Client: Which surface of the target does this minibinder cover? The target is the carrier domain of the nonribosomal peptide synthetase VlmS from Lecanicillium sp.

Target sequence: APISATEAVFCELWSQCIQQLDKPVSRTDNFFDLGGDSVTAMQLVQQLAKRGMRLATIDIFNNPVLHAMAACVSDVS

Starting binder, 69 residues: SNMTPAELDREEARLQRILLRMVDELEREYLRAIGEGSAVALARVIAKHKPDIDGLLRRIMRLKAERAQ

Backbone model:
């Protein structure tokens, strides 16, 4: 299935936040299974905010799969 | 697995409320440290919060996994 533009941003940002990855992040990957933790979750929230995207930190913990997490994001307006 | 589904749901709800409070505090302190540009402040915030929040997350994830069985 085609990846959304928001999901593509998430794949990029997860790769930046989780430093041990040597493969592309897919829409079905789990943030914490890939080595994410509370610190990288905070970094993700901050990086999304720089792009005008809002994600509640608790949504990362409750929706750790990439496509589900991306669905929680809203635009800052 | 000694807990019923209802007991698992109740315990998860309890831990989720604790997690929410801890995450709110971490978020506030983290953003303040980033806004100040202080590497020392950021390191202090991480050391203060990371062990507790990561531990709580693992407990919640175990409850979710058990519930799904």
């Amino acid at each position: 299935a085609p990846i959304s533009a928001t999901e593509a941003v998430f794949c990029e940002l997860w790769s930046q936040c989780i430093q041990q990855l040597d493969k592309p992040v897919s829409r079905t990957d789990n943030f914490f299974d890939l080595g994410g933790d509370s610190v990288t979750a905070m970094q993700l929230v901050q990086q999304l905010a720089k792009r005008g995207m809002r994600l509640a930190t608790i949504d990362i913990f409750n929706n750790p799969v990439l496509h589900a997490m991306a669905a929680c994001v809203s635009d800052v307006s | 697995s000694n807990m019923t589904p209802a007991e698992l749901d109740r315990e998860e709800a309890r831990l989720q409320r604790i997690l929410l409070r801890m995450v709110d505090e971490l978020e506030r302190e983290y953003l303040r440290a980033i806004g100040e540009g202080s590497a020392v402040a950021l390191a202090r915030v991480i050391a203060k919060h990371k062990p507790d929040i990561d531990g709580l997350l693992r407990r919640i994830m175990r409850l979710k996994a058990e519930r799904a069985q």

Consultant: Two binder helices lie across a mostly helical surface, where the target's hydrophobic Phe32, Val39, Met42, Ile58 and Phe61 mix with its polar Asp37, Ser38, Thr57 and Asn62. All structures and effects here are computed predictions, and real binding may differ. Each step alters the best design so far, the parent sequence.

Client: What does L19N do in the first helix?

Consultant: It is predicted to be damaging. Leu19 rests against the target's Ile58 and Phe61, while the Asn19 variant cannot be placed reliably. A polar amide probably suits that hydrophobic patch poorly, and leucine stays.

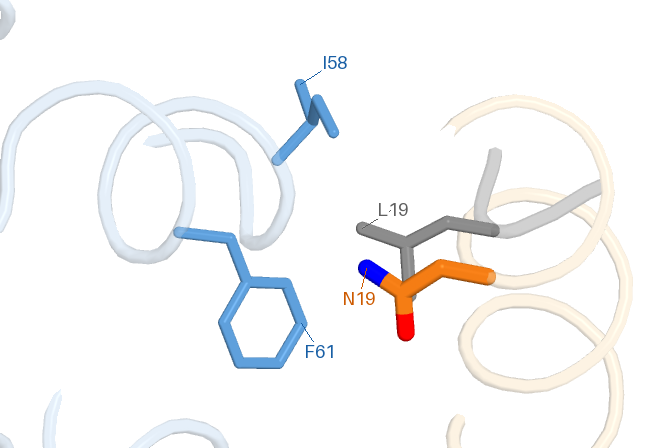
L19N, with the old side chain in gray, the new one in orange and the target's Ile58 and Phe61 in blue. Each close-up shows one of several predicted models, with close polar atoms joined by dashes; the text counts only contacts that most of the models share.

Client: And Q16V, a turn earlier?

Consultant: This substitution is predicted to be tolerated, with no net change. Gln16 hydrogen-bonds to the target's Asn62, which valine only grazes. Binder Leu19 and Lys50 also lose their packing against target Ile58 and Asp37, respectively. The hydrogen bond seems dispensable, but the parent sequence stands.

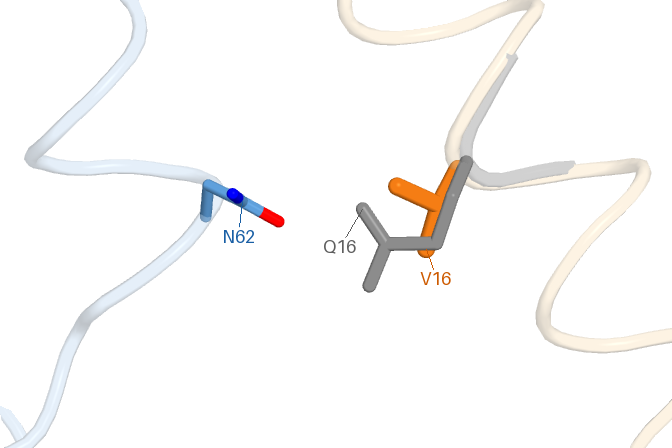
Q16V beside the target's Asn62, with the old binder laid onto the new pose.

Client: How does K50L fare in the second helix?

Consultant: The prediction is that it is damaging. Lys50 forms a salt bridge with the target's Asp37 and lies against both that residue and Val39. Leucine gives no dependable pose, plausibly because it cannot pair with the acid. Lysine is retained.

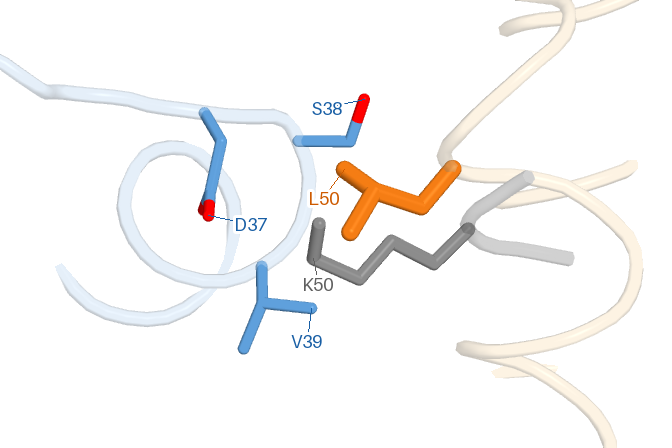
K50L with the target's Asp37, Ser38 and Val39.

Client: What about L57M, further along that helix?

Consultant: It is predicted to be neutral. Leu57 touches the target's Phe32 and Phe61, whereas methionine meets only Phe61. Losing the Phe32 contact has no evident cost here, and the parent sequence is unchanged.

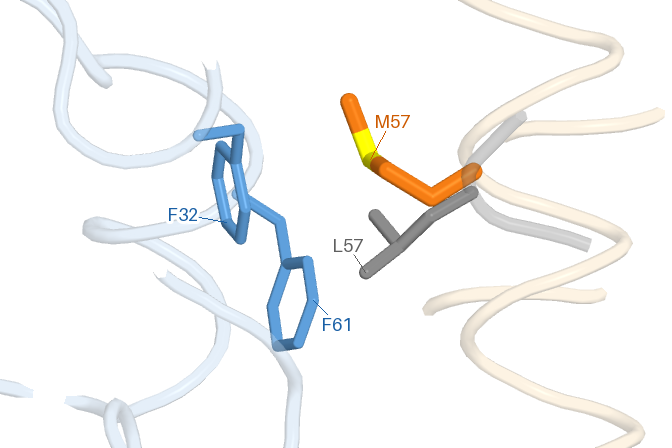
L57M with the target's Phe32 and Phe61.

Client: And I34V, late in the first helix?

Consultant: Valine is predicted to be tolerated, without benefit, so it is not adopted. Ile34 just brushes the target's Gln46, and Val34 has no lasting contact. There is probably little to lose at this edge.

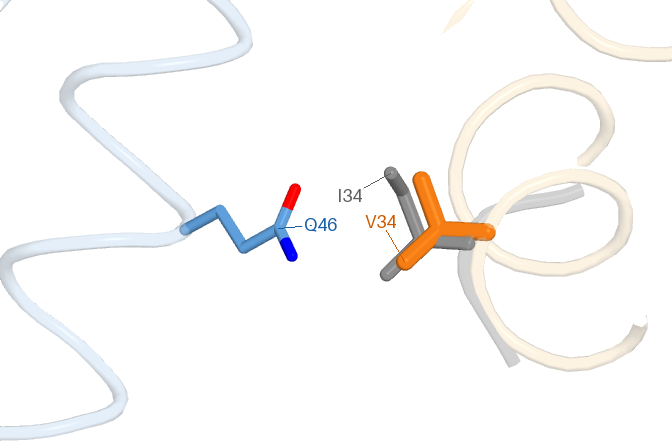
I34V near the target's Gln46.

Client: What happens with L26F in the same helix?

Consultant: This step is predicted to be strongly advantageous. Leu26 packs against the target's Met42, and phenylalanine keeps that contact while reaching Ser38. The binder's Tyr30 also gains contact with target Gln46. The broad ring likely fills space that leucine leaves open. Phe26 enters the parent sequence.

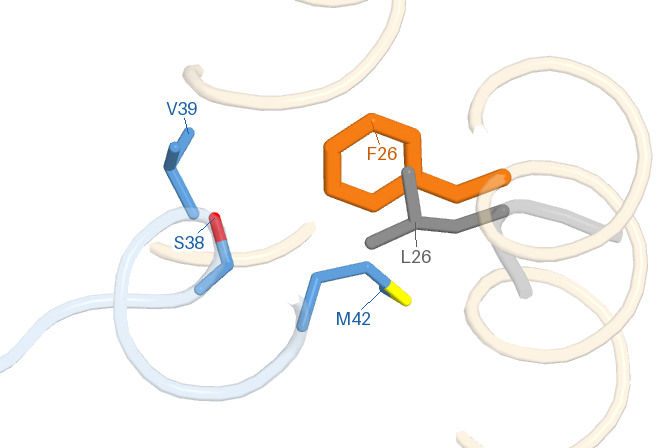
L26F with the target's Ser38, Val39 and Met42.

Client: What does L19Y do?

Consultant: It is predicted to be severely damaging. Tyr19 keeps leucine's contact with the target's Phe61 but loses Ile58. Binder Val23 also leaves target Phe61, binder Phe26 leaves target Ser38, and binder Glu27 loses its hydrogen bond to target Thr57. Such scattered losses suggest that the bulky ring displaces the helix, and it is not kept.

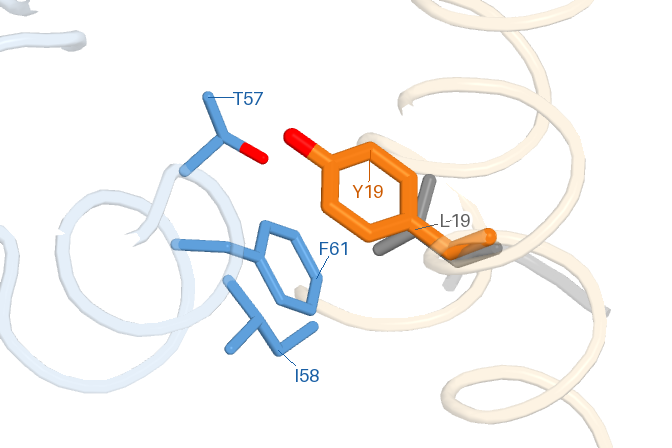
L19Y with the target's Thr57, Ile58 and Phe61.

Client: And L19E at that position?

Consultant: Glutamate is predicted to be highly damaging too. No trustworthy pose emerges, perhaps because a charge is costly to bury where leucine meets the target's Ile58 and Phe61. All three replacements point to a need for a nonpolar side chain of moderate size, and Leu19 remains.

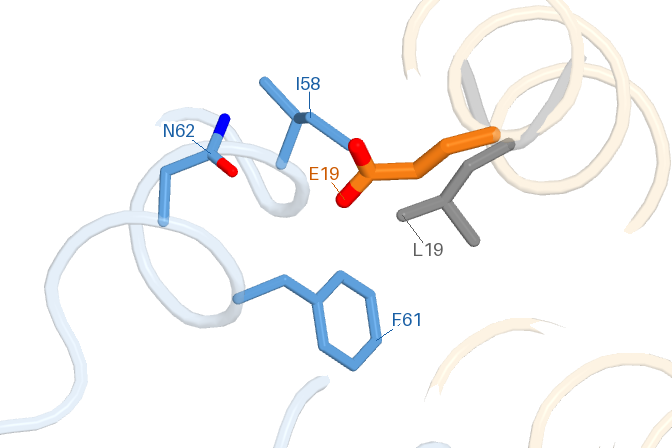
L19E laid onto the earlier design's pose, with the target's Ile58, Phe61 and Asn62.

Client: How about L20A, next door?

Consultant: That is predicted to be advantageous, and it is carried forward. Leu20 presses on the target's Ile58, which alanine scarcely reaches, and binder Val23 now contacts Ile58. Meanwhile the binder loses Gln16's hydrogen bond to target Asn62, Leu19's contact with Ile58 and Tyr30's with target Gln46. A smaller residue may let the helix settle differently, but the contacts do not clearly explain the gain.

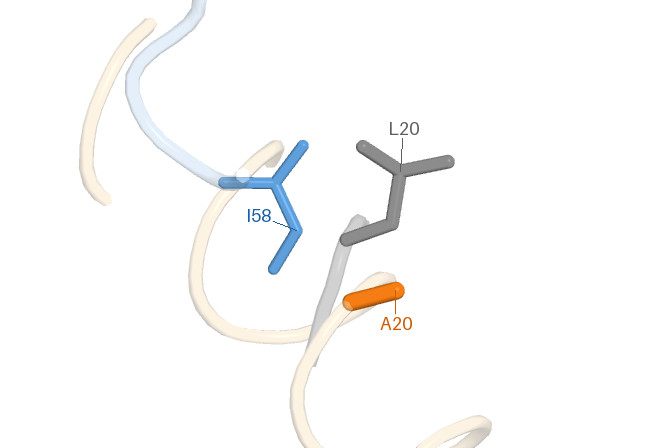
L20A beside the target's Ile58.

Client: What does K50L do in this parent sequence?

Consultant: Here it is predicted to be very damaging. Lys50 still pairs with the target's Asp37 and leans on Val39, and the leucine variant again lacks a reliable placement. Seeing this in two backgrounds supports a role for the salt bridge, so lysine stays.

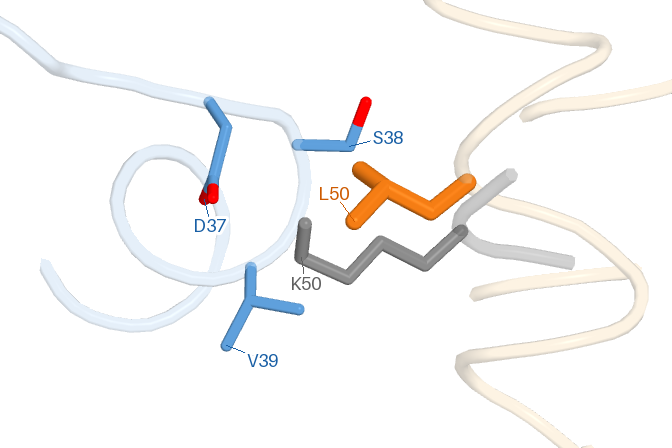
K50L alongside the target's Asp37, Ser38 and Val39.

Client: And A39K, early in the binder's second helix?

Consultant: It is predicted to make no real difference. Neither alanine nor lysine has a persistent contact with the target, which presumably explains why the added charge is tolerated. Alanine is kept.

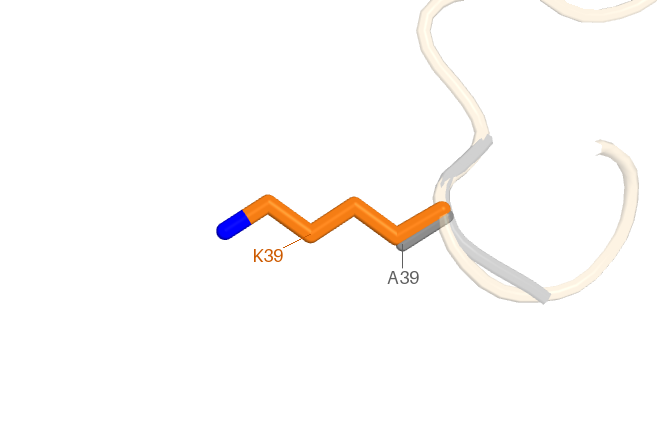
A39K, with no target residue close enough to be drawn.

Client: What comes of L57N?

Consultant: Asparagine is predicted to be highly advantageous and joins the parent sequence. Like leucine, it sits against the target's Phe32 and Phe61, and binder Leu19 regains target Ile58. A compact, neutral amide may fit well beside these rings, though such similar contacts leave the size of the gain unexplained.

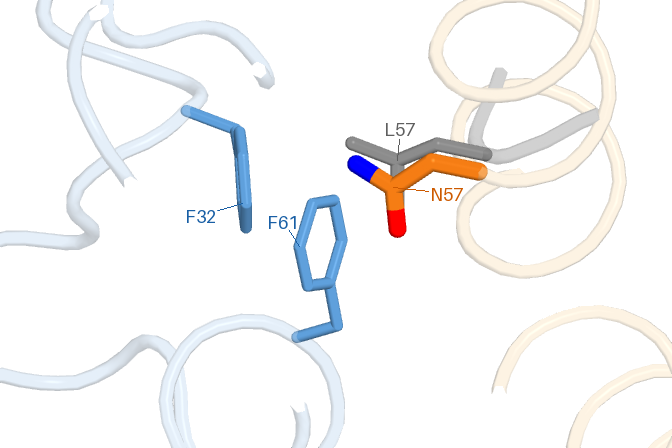
L57N with the target's Phe32 and Phe61.

Client: And N57D from there?

Consultant: This substitution is predicted to be severely damaging. Asp57 keeps the target's Phe61 but loses Phe32, while binder Leu31 picks up target Met42. Methionine also loses Phe32 without harm, so the likelier cause is a negative charge beside the aromatic rings. Asn57 is retained.

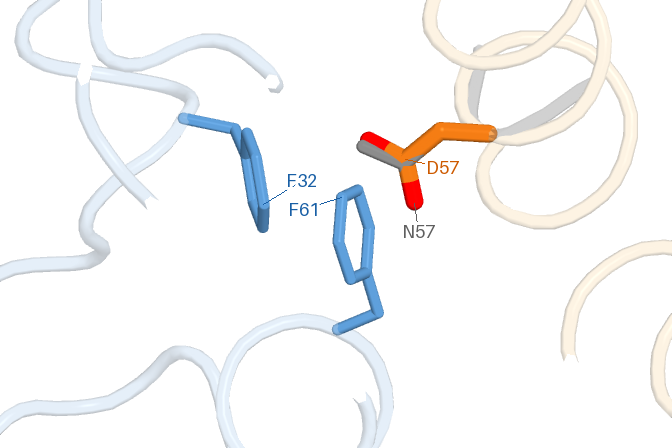
N57D with the target's Phe32 and Phe61.

Client: How does I53V fare, a turn earlier?

Consultant: It is predicted to be tolerated, leaving things about level. Both side chains contact the target's Ser38 and Phe61, although binder Leu19 loses target Ile58. The shorter branched residue appears sufficient, but the parent sequence keeps isoleucine.

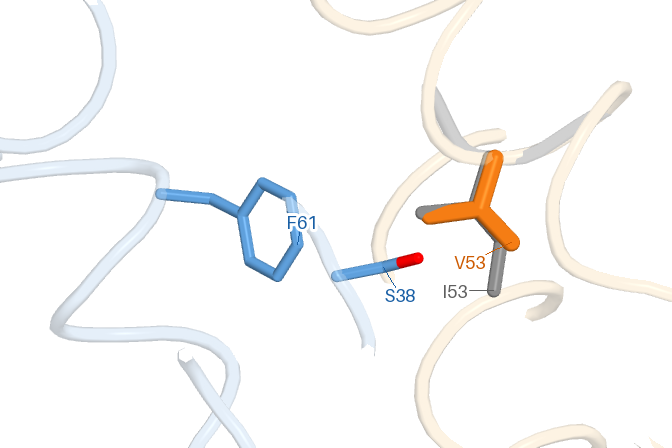
I53V with the target's Ser38 and Phe61.

Client: What about F26I, back in the first helix?

Consultant: That step is predicted to be damaging. Isoleucine holds on to the target's Met42 but not Ser38. Binder Ala20, by now packed against target Ile58, loses that contact, and binder Glu27 comes away from Met42. Neither leucine nor isoleucine seems to match the ring's reach, so Phe26 stays.

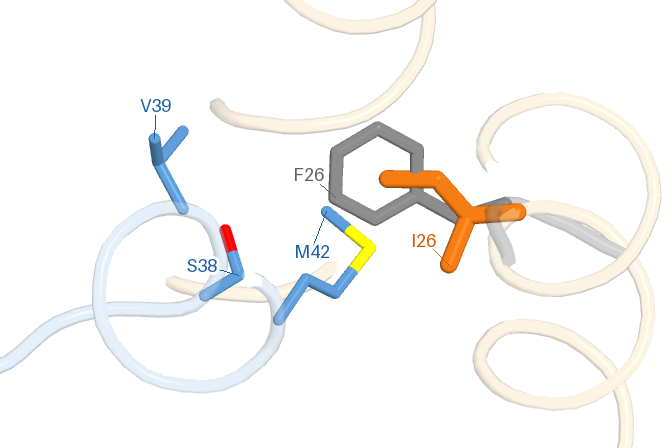
F26I with the target's Ser38, Val39 and Met42.

Client: And Y30F, a turn further on?

Consultant: The predicted effect is neutral. Either ring lies against the target's Met42, suggesting that the hydroxyl adds little. Tyrosine remains.

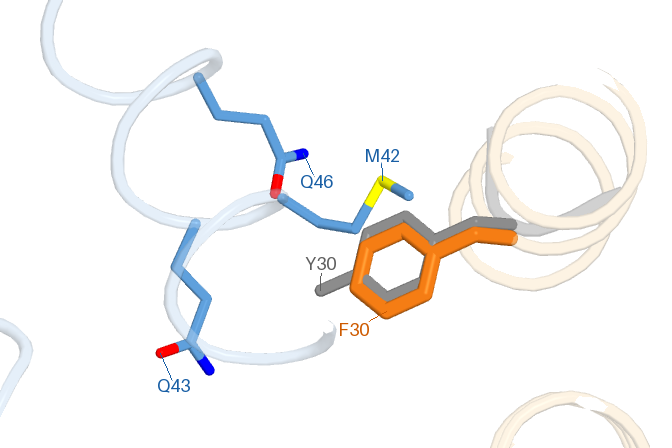
Y30F with the target's Met42, Gln43 and Gln46.

Client: What does Q16M do?

Consultant: Methionine is predicted to be tolerated, with no advantage, and is not taken forward. Gln16 now only skims the target's Asn62, whereas Met16 packs against it and against Ile58 and Phe61. Binder Leu19 loses Ile58, however, so the new contacts may partly replace an existing one.

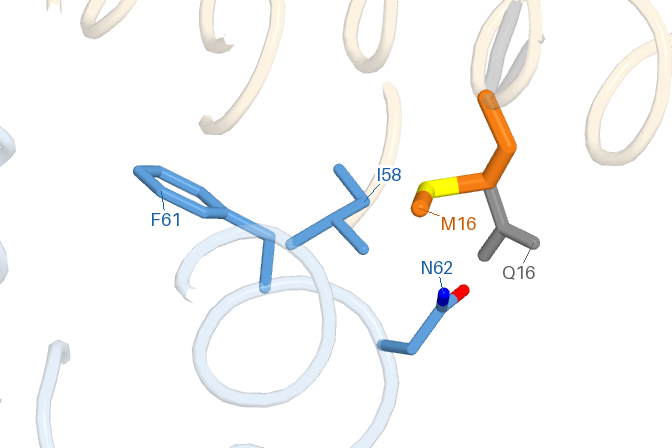
Q16M with the target's Ile58, Phe61 and Asn62.

Client: Which design comes out best overall?

Consultant: The one carrying L20A, L26F and L57N, which is predicted to be far better than the start and has a confidently modelled interface.

Its sequence is: SNMTPAELDREEARLQRILARMVDEFEREYLRAIGEGSAVALARVIAKHKPDIDGLNRRIMRLKAERAQ

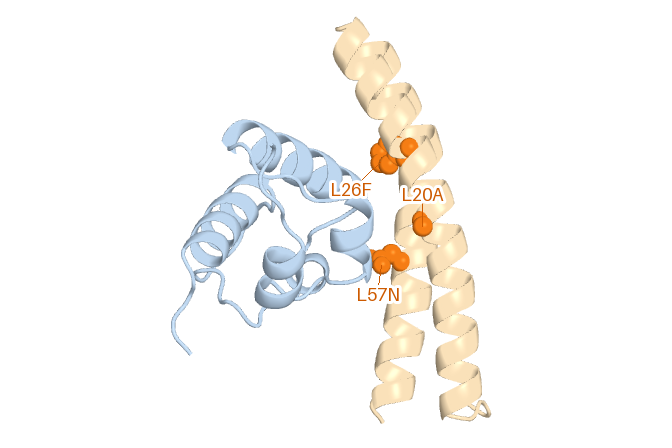
The whole final complex, with the target in pale blue, the binder in pale orange and side chains that differ from the start as orange spheres.

Client: So what does this target want from a binder?

Consultant: On the binder's first helix, the predictions favor leucine at 19 against the target's Ile58 and Phe61, a small residue at 20, and phenylalanine at 26 spanning target Ser38 and Met42. Either tyrosine or phenylalanine serves at 30.

On the second helix, they favor lysine at 50 to pair with target Asp37, a branched hydrophobic residue at 53, and neutral asparagine at 57 beside target Phe32 and Phe61. The binder's Val23, Ile46 and Met61 add packing, and its Glu27 and Asp54 hydrogen-bond to target Thr57 and Ser38, respectively, though no substitution tests these five.

Binder positions 16, 34 and 39 accept the changes tried. The predictions argue against polar, charged or bulky residues at 19, a smaller aliphatic residue at 26, removing the positive charge at 50, and placing a negative one at 57.